Substitutions in a minibinder against Brachionus thioredoxin

The binder covers a surface of Brachionus thioredoxin where two helical stretches lie beside a turn and the edge of a strand. Aromatic and aliphatic side chains sit there among polar ones, chiefly asparagine and glutamine. All structures and binding outcomes described here are computed, not measured.

Target sequence: MVVRKVNTINEFNSYLQNPTFKSTVVKFTAQWCGPCRIIQPYFEQLSCSYPSVQFLEVDVDHLPDIMNWAQVRAMPTFTVFKNCIKIQEMVGVDQNELHNLIRKFAF

Starting binder, 89 residues: GYEKSEKAFEKAIEEFLKSGSKDPTEFLRIFARAVVEEFGGNIVVVFRVAETAEEAVKQVKEFAKRNKKYFSEKVAKKNVKRIRKVLNQ

In silico complex, binder last:
């Protein structure tokens, strides 16, 4: 299991500044979001398949400032960052779409 | 004060000039690193791709306004002018 739960804004910034990974995918989730729970095992499976990508999870009720900055309007949202720069996002739970998003930025 | 915000701008401008880059997104990445170095913990520091100098400047203005506890309007206005000049060389 390679998905990291973000607990603080400081952790979020530190993960995004980590030079080990060229790209980071962040899953924005909440406990009240059923679809977020349903796709979680697949997100975790992808984290094992793409070790070059950093996988993060942000609970929007615990870290609302991050959610607000990211302009998240629906759950789940998967946002790709490269060097602290937001470059692409996906809303929803389509597994093929999520796989394609992550594969695109695995290199 | 606002000495940390001045330092973050100075570090970002200096590093960007030394890099030889003309890419506005590269400036934002450098600025993000400088802000994290000076403030550490309680500011969300992310930006979007900027294809033009004006897009980068807009994001710096938005960032400063969102974080006015740490980035006064005076410091931001001064440094936005400098950033625009550097990016338009």

In the starting model, the binder's second helix rests on target N13, Q17, N83, C84 and I85. The following loop sets binder V44 and V46 against target F12, W69 and their neighbours, while its backbone hydrogen-bonds to target N10, N13, W69, C84 and K86. The binder's third helix also reaches target W69. Each mutant is made from, and compared with, the best design so far, called the reference. Substitutions always refer to the binder.

1. T25D and R66K change a second-helix threonine that rests on target I85 and a third-helix arginine that lies against target W69. Relative to the starting design, the pair is likely beneficial for binding, and it becomes the reference. Binder K66 stays against target W69, while binder D25 only grazes target I85. Binder L28 now meets that isoleucine, and the backbone of binder A32 hydrogen-bonds to target Q17, although binder G41 loses its backbone bond to target N10. The second helix may be better seated, but neither substitution can be credited alone.

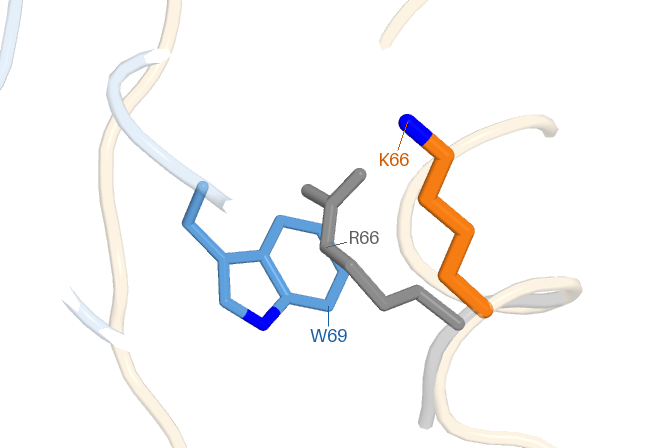
R66K beside target W69, with the old side chain in gray, the new one in orange and the target in blue. Here and below, any dashes link polar atoms that lie close in one sampled model; only those that persist from model to model count as bonds in the text.

2. L28F enlarges the second-helix leucine on target I85, and G40M adds a side chain to a loop glycine whose backbone bonds to target N13. With both adopted, the binder is predicted to hold the target far more loosely, so the reference stands. The mutant cannot be placed reliably on the target. Either larger side chain could crowd the interface.

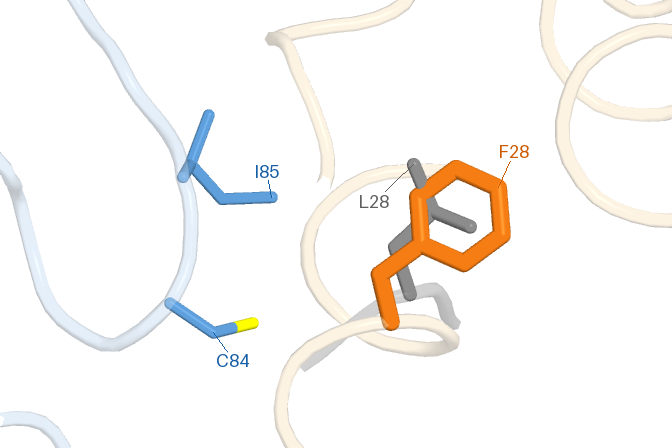
L28F laid onto the reference pose, with target C84 and I85.

3. V36I lengthens a second-helix valine that touches target N13, and V45A trims a loop valine whose backbone bonds to the same asparagine. For this mutant, predicted binding improves, and both substitutions are carried forward. Binder I36 reaches target Q17 as well as N13, and binder A45 keeps the backbone bond. Binder R29 gains contact with target C84, while binder A32 loses its bond to target Q17. Plausibly, isoleucine covers the target helix better, and a position that bonds through its backbone can spare the branched side chain.

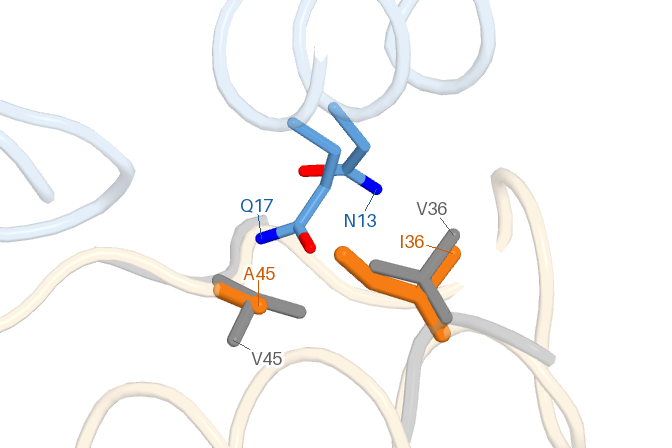
V36I and V45A with target N13 and Q17.

4. I43L moves the branch point of a loop residue whose backbone bonds to target N13, and N67E puts a charge on a loop residue lying against target W69. Modelled engagement of the target wanes sharply, and neither is kept. No dependable bound structure emerges. Leucine may alter the loop's preferred shape, or glutamate may be poorly suited to the tryptophan's ring.

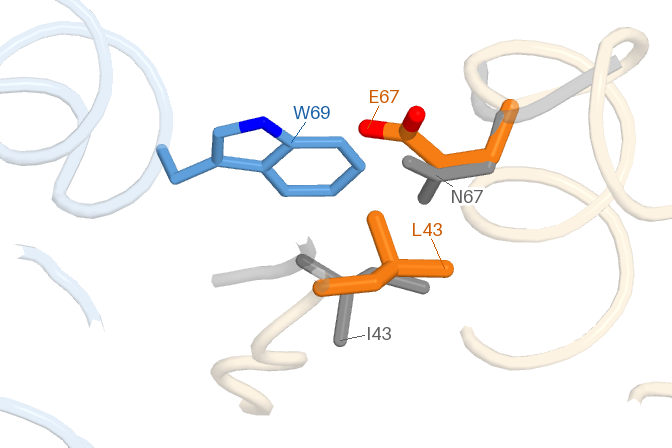
I43L and N67E laid onto the reference pose, with target W69.

5. R33H replaces a second-helix arginine that only brushes target Q17, and F63E replaces a third-helix phenylalanine set against target W69. The pair is likely to be highly detrimental to binding and is dropped. The mutant's position on the target is uncertain. Exchanging an aromatic contact for a carboxylate, which is costly to shield from water, is a plausible cause, though the histidine may contribute.

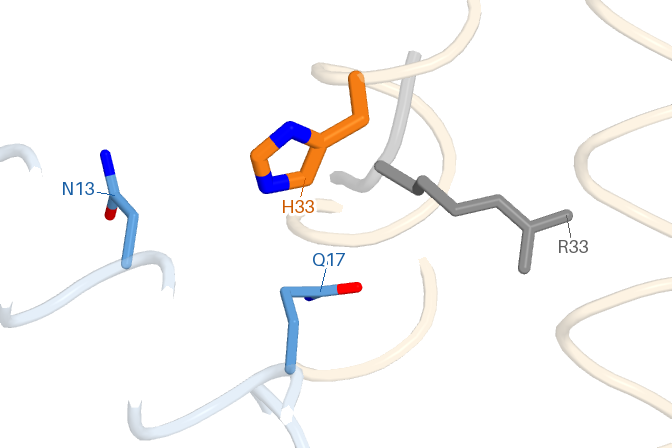
R33H laid onto the reference pose, with target N13 and Q17.

6. R33N changes the same arginine near target Q17, while F47L changes a loop residue whose backbone pairs with that of target C84 and K86. Once these are adopted, the binder is expected to bind much more loosely, and the reference is unchanged. There is no trustworthy complex to inspect. Leucine can make the same backbone bonds, so any harm from it would more likely come from losing a ring that helps position the loop.

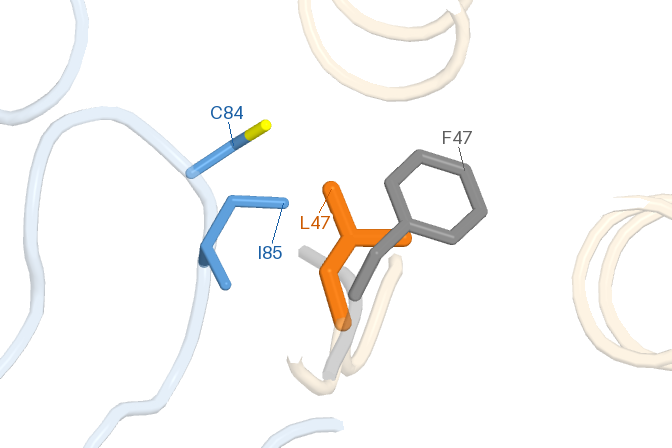
F47L laid onto the reference pose, with target C84 and I85.

7. G41L adds a side chain where the loop skims target I9 and N10. V44I enlarges a valine nestled among target I9, F12, D65, I66 and W69. For this mutant, binding probably deteriorates greatly, and both are discarded. The modelled placement is too uncertain to explain why. The pocket may have no room beyond valine, or the loop may need glycine's flexibility.

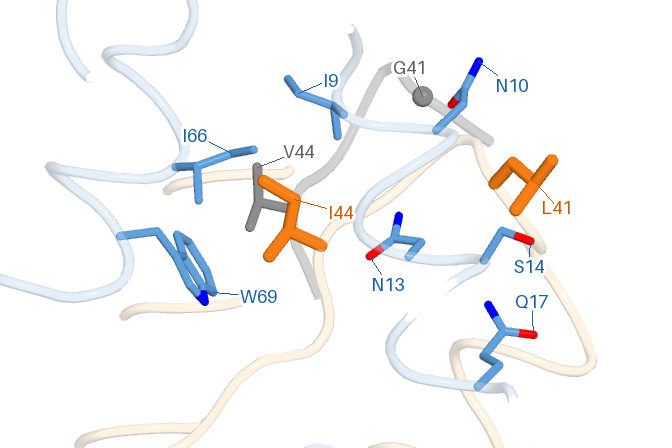
V44I and G41L with target I9, N10, N13, I66 and W69 among the residues drawn.

8. G41Y and I43L change the loop glycine beside target I9 and N10 and the isoleucine whose backbone bonds to target N13. Predicted engagement falls steeply, leaving the reference in place. No clear binding arrangement is found. Both positions have now changed in other unfavorable pairs, suggesting that this stretch is sensitive to shape, although neither is tested alone.

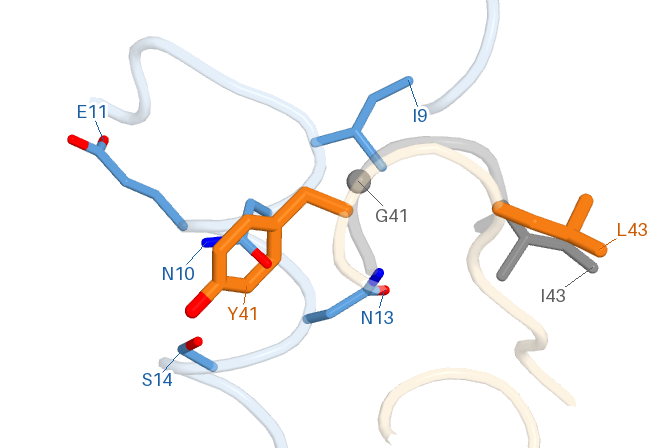
G41Y and I43L laid onto the reference pose, with target I9, N10, E11, N13 and S14.

9. R48Y replaces a loop arginine in light contact with target Q71, I85 and K86, and V49A shortens a valine resting on target I85. Relative to the reference, the pair is likely detrimental to binding and is not kept. Binder Y48 lies against target K86 and hydrogen-bonds to the backbone of target W69. The backbones of binder A49 and V46 gain bonds to target K86 and W69 respectively, while binder N67 leaves that tryptophan. The added bonds do not explain the decline; lost packing, including the valine's, may outweigh them.

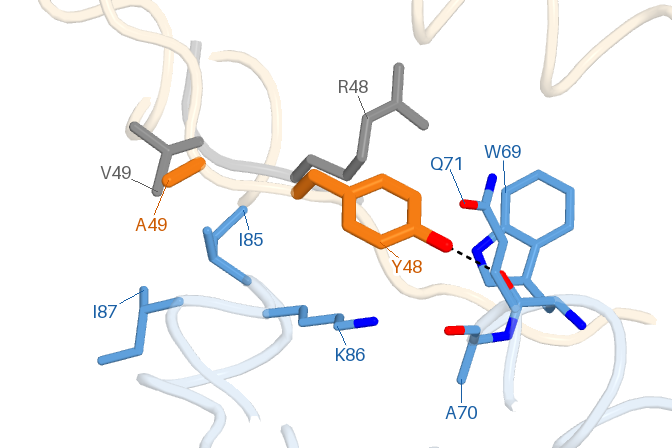
R48Y and V49A with target W69, A70, Q71, I85, K86 and I87.

10. I43Y puts a ring on the loop residue whose backbone bonds to target N13, and R48Y again replaces the arginine near target Q71, I85 and K86. With both in place, the binder is predicted to bind far more loosely, so neither is retained. No reliable complex results. Since R48Y still allows a defined complex in mutant 9, suspicion falls on I43Y, though that comparison also differs by V49A.

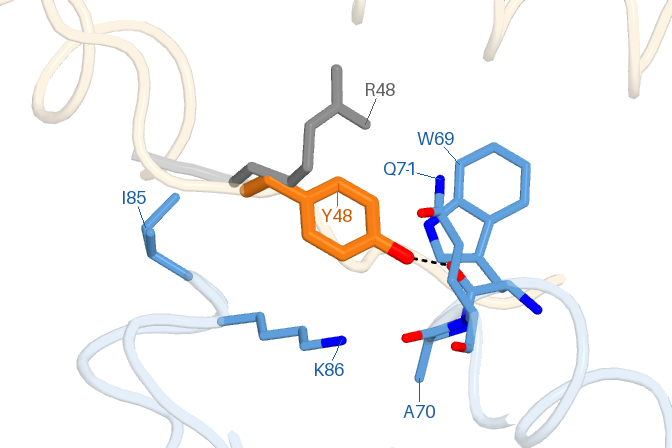
R48Y with target W69, A70, Q71, I85 and K86.

11. V44D changes the valine surrounded by target I9, F12, D65, I66 and W69, and A45S adds a hydroxyl to the alanine whose backbone bonds to target N13. Binding probably deteriorates severely, and the reference stays. The mutant has no well-defined position on the target. The likeliest inference is that aspartate is unfavorable in a mostly nonpolar pocket beside acidic target D65, although serine's share is unknown.

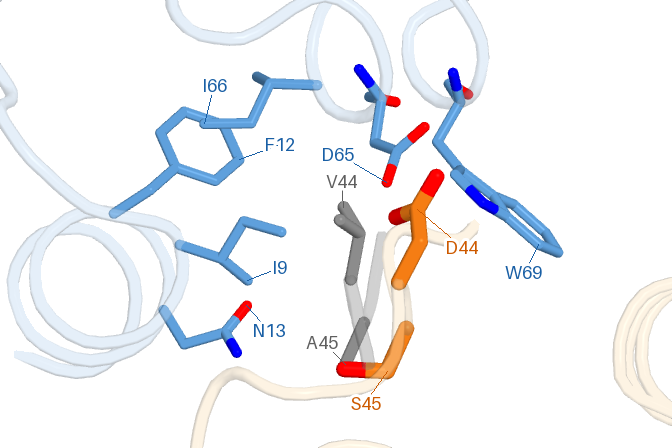
V44D and A45S laid onto the reference pose, with target I9, F12, N13, D65, I66 and W69.

12. G40A adds a methyl to the loop glycine whose backbone bonds to target N13, and K66F replaces the third-helix lysine on target W69. Computed engagement intensifies, and this mutant becomes the reference. Binder F66 lies against target N68 and W69, and the backbone of binder A40 bonds to target N10. Binder G41 gains backbone bonds to target N10 and N13, and binder V46 trades packing against target W69 for a backbone bond to it. Binder L28 and N67 lose their contacts with target I85 and W69 respectively. An aromatic partner may suit the tryptophan, and alanine may settle the loop without methionine's bulk, but their contributions are not separated.

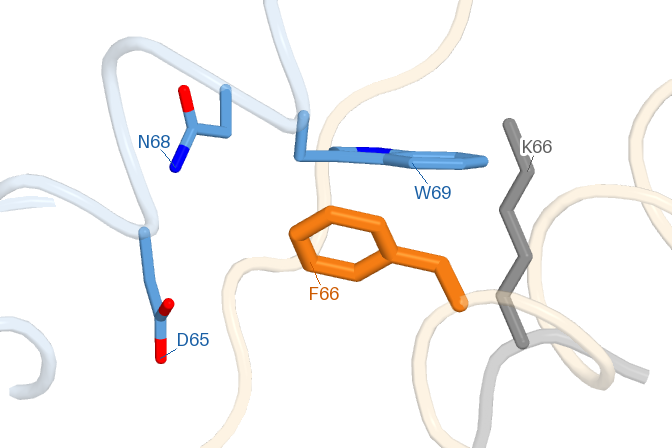
K66F with target D65, N68 and W69.

13. R33E reverses the charge of the arginine skimming target Q17, and F66S removes the ring against target N68 and W69. The pair is likely very detrimental to binding and is set aside. Binder E33 still brushes target Q17, while binder S66 hardly reaches target W69. Binder A40 and A45 lose their backbone bonds to target N10 and N13 respectively, though binder V46 regains packing against target W69. Serine is probably too short to cover the tryptophan as arginine, lysine and phenylalanine do; the charge reversal may also matter.

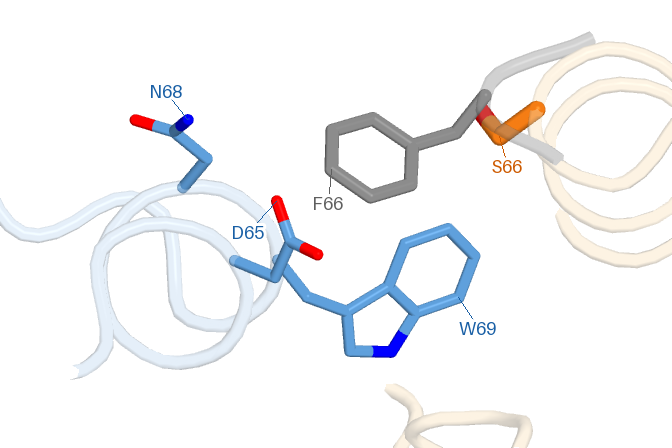
F66S with target D65, N68 and W69.

14. R29L replaces a second-helix arginine lying across target N83 and I85, and F63Y adds a hydroxyl to the ring on target W69. Once both are adopted, the binder is expected to hold the target much more weakly, so the reference remains. The bound geometry is unresolved. Leucine may lack arginine's reach and polarity, or the hydroxyl may be buried without a partner.

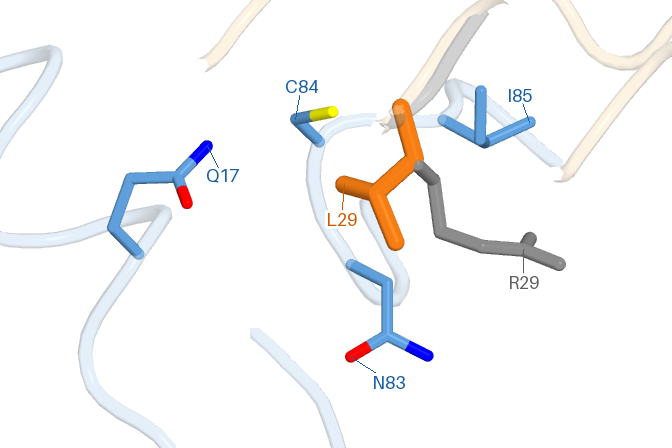
R29L laid onto the reference pose, with target Q17, N83, C84 and I85.

15. R29W changes that arginine on target N83 and I85. V49Y changes a loop valine that contacts target I85 and I87 and pairs with the backbone of target K86. For this mutant, binding probably worsens greatly, and neither is carried forward. Binder W29 only grazes target N83 and I85, and binder Y49 keeps just a light touch on target I85. Binder A40 loses its bond to target N10, and binder V44 and E62 lose contact with target F12 and W69 respectively. These distant losses suggest that one or both rings push the binder out of its seat.

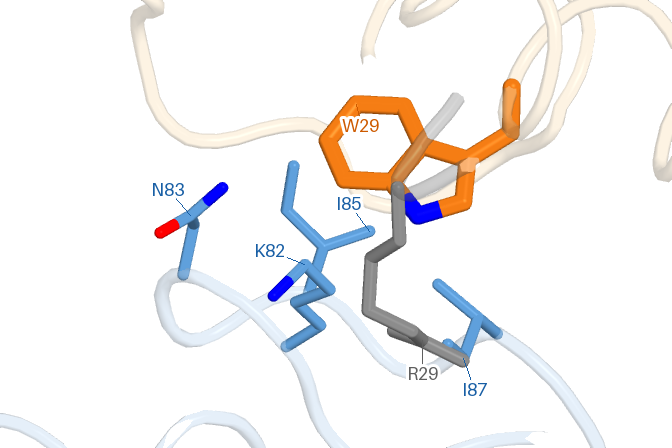
R29W with target K82, N83, I85 and I87, the old binder laid onto the new pose.

16. V46A shortens a loop valine that contacts target F12, F81 and C84 and bonds through its backbone to target W69. F47V removes a ring on target W69 from the residue paired with the backbone of target C84 and K86. Predicted engagement wanes drastically, and the pair is dropped. No credible placement is obtained. Both substitutions remove nonpolar bulk from the middle of the interface, which probably leaves it underfilled.

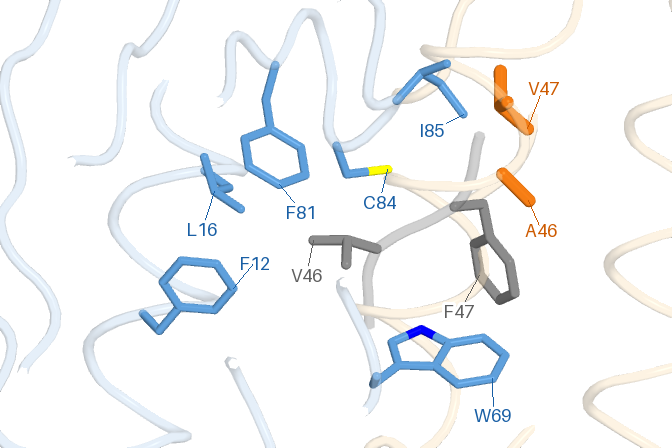
V46A and F47V laid onto the reference pose, with target F12, L16, W69, F81, C84 and I85.

The best design is mutant 12, which differs from the start by T25D, V36I, G40A, V45A and R66F. It is predicted to bind far better than the starting design, and its interface is modelled with confidence.

Final binder: GYEKSEKAFEKAIEEFLKSGSKDPDEFLRIFARAVIEEFAGNIVAVFRVAETAEEAVKQVKEFAKFNKKYFSEKVAKKNVKRIRKVLNQ

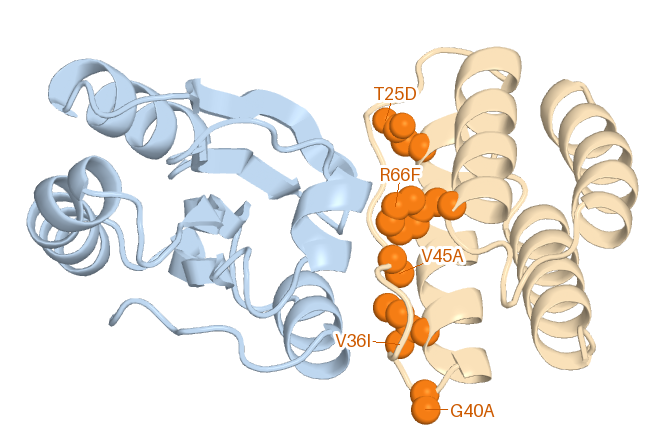
The whole final complex, with the target in pale blue, the binder in pale orange and side chains that differ from the start as orange spheres.

The predictions favor an interface carried by the binder's loop from position 40 to 49. Its backbone at 40, 41, 43 and 45 bonds to target N10 and N13, and at 47 and 49 pairs with the target strand edge around C84 and K86. The favored binder residues are alanine at 40 and 45, glycine at 41 and isoleucine at 43. Compact valines supply the nonpolar packing: binder V44 in the pocket by target I9, F12 and I66, binder V46 against target F12 and F81, and binder V49 over target I85 and I87.

Around that loop, the predictions favor phenylalanines at binder 47, 63 and 66 against target W69, isoleucine at binder 36 across target N13 and Q17, and a long, flexible arginine at binder 29 over target N83 and I85. Binder R33 is worth retaining despite its slight contact, since every pair that replaces it fares much worse. Because all substitutions come in pairs, preferences at single positions remain inferences. With that caution, the predictions argue against bulky side chains at binder 40 and 41, reshaping 43, large rings at 29 and 49, acidic residues at 44 and 63, and smaller side chains at 46, 47, 49 and 66.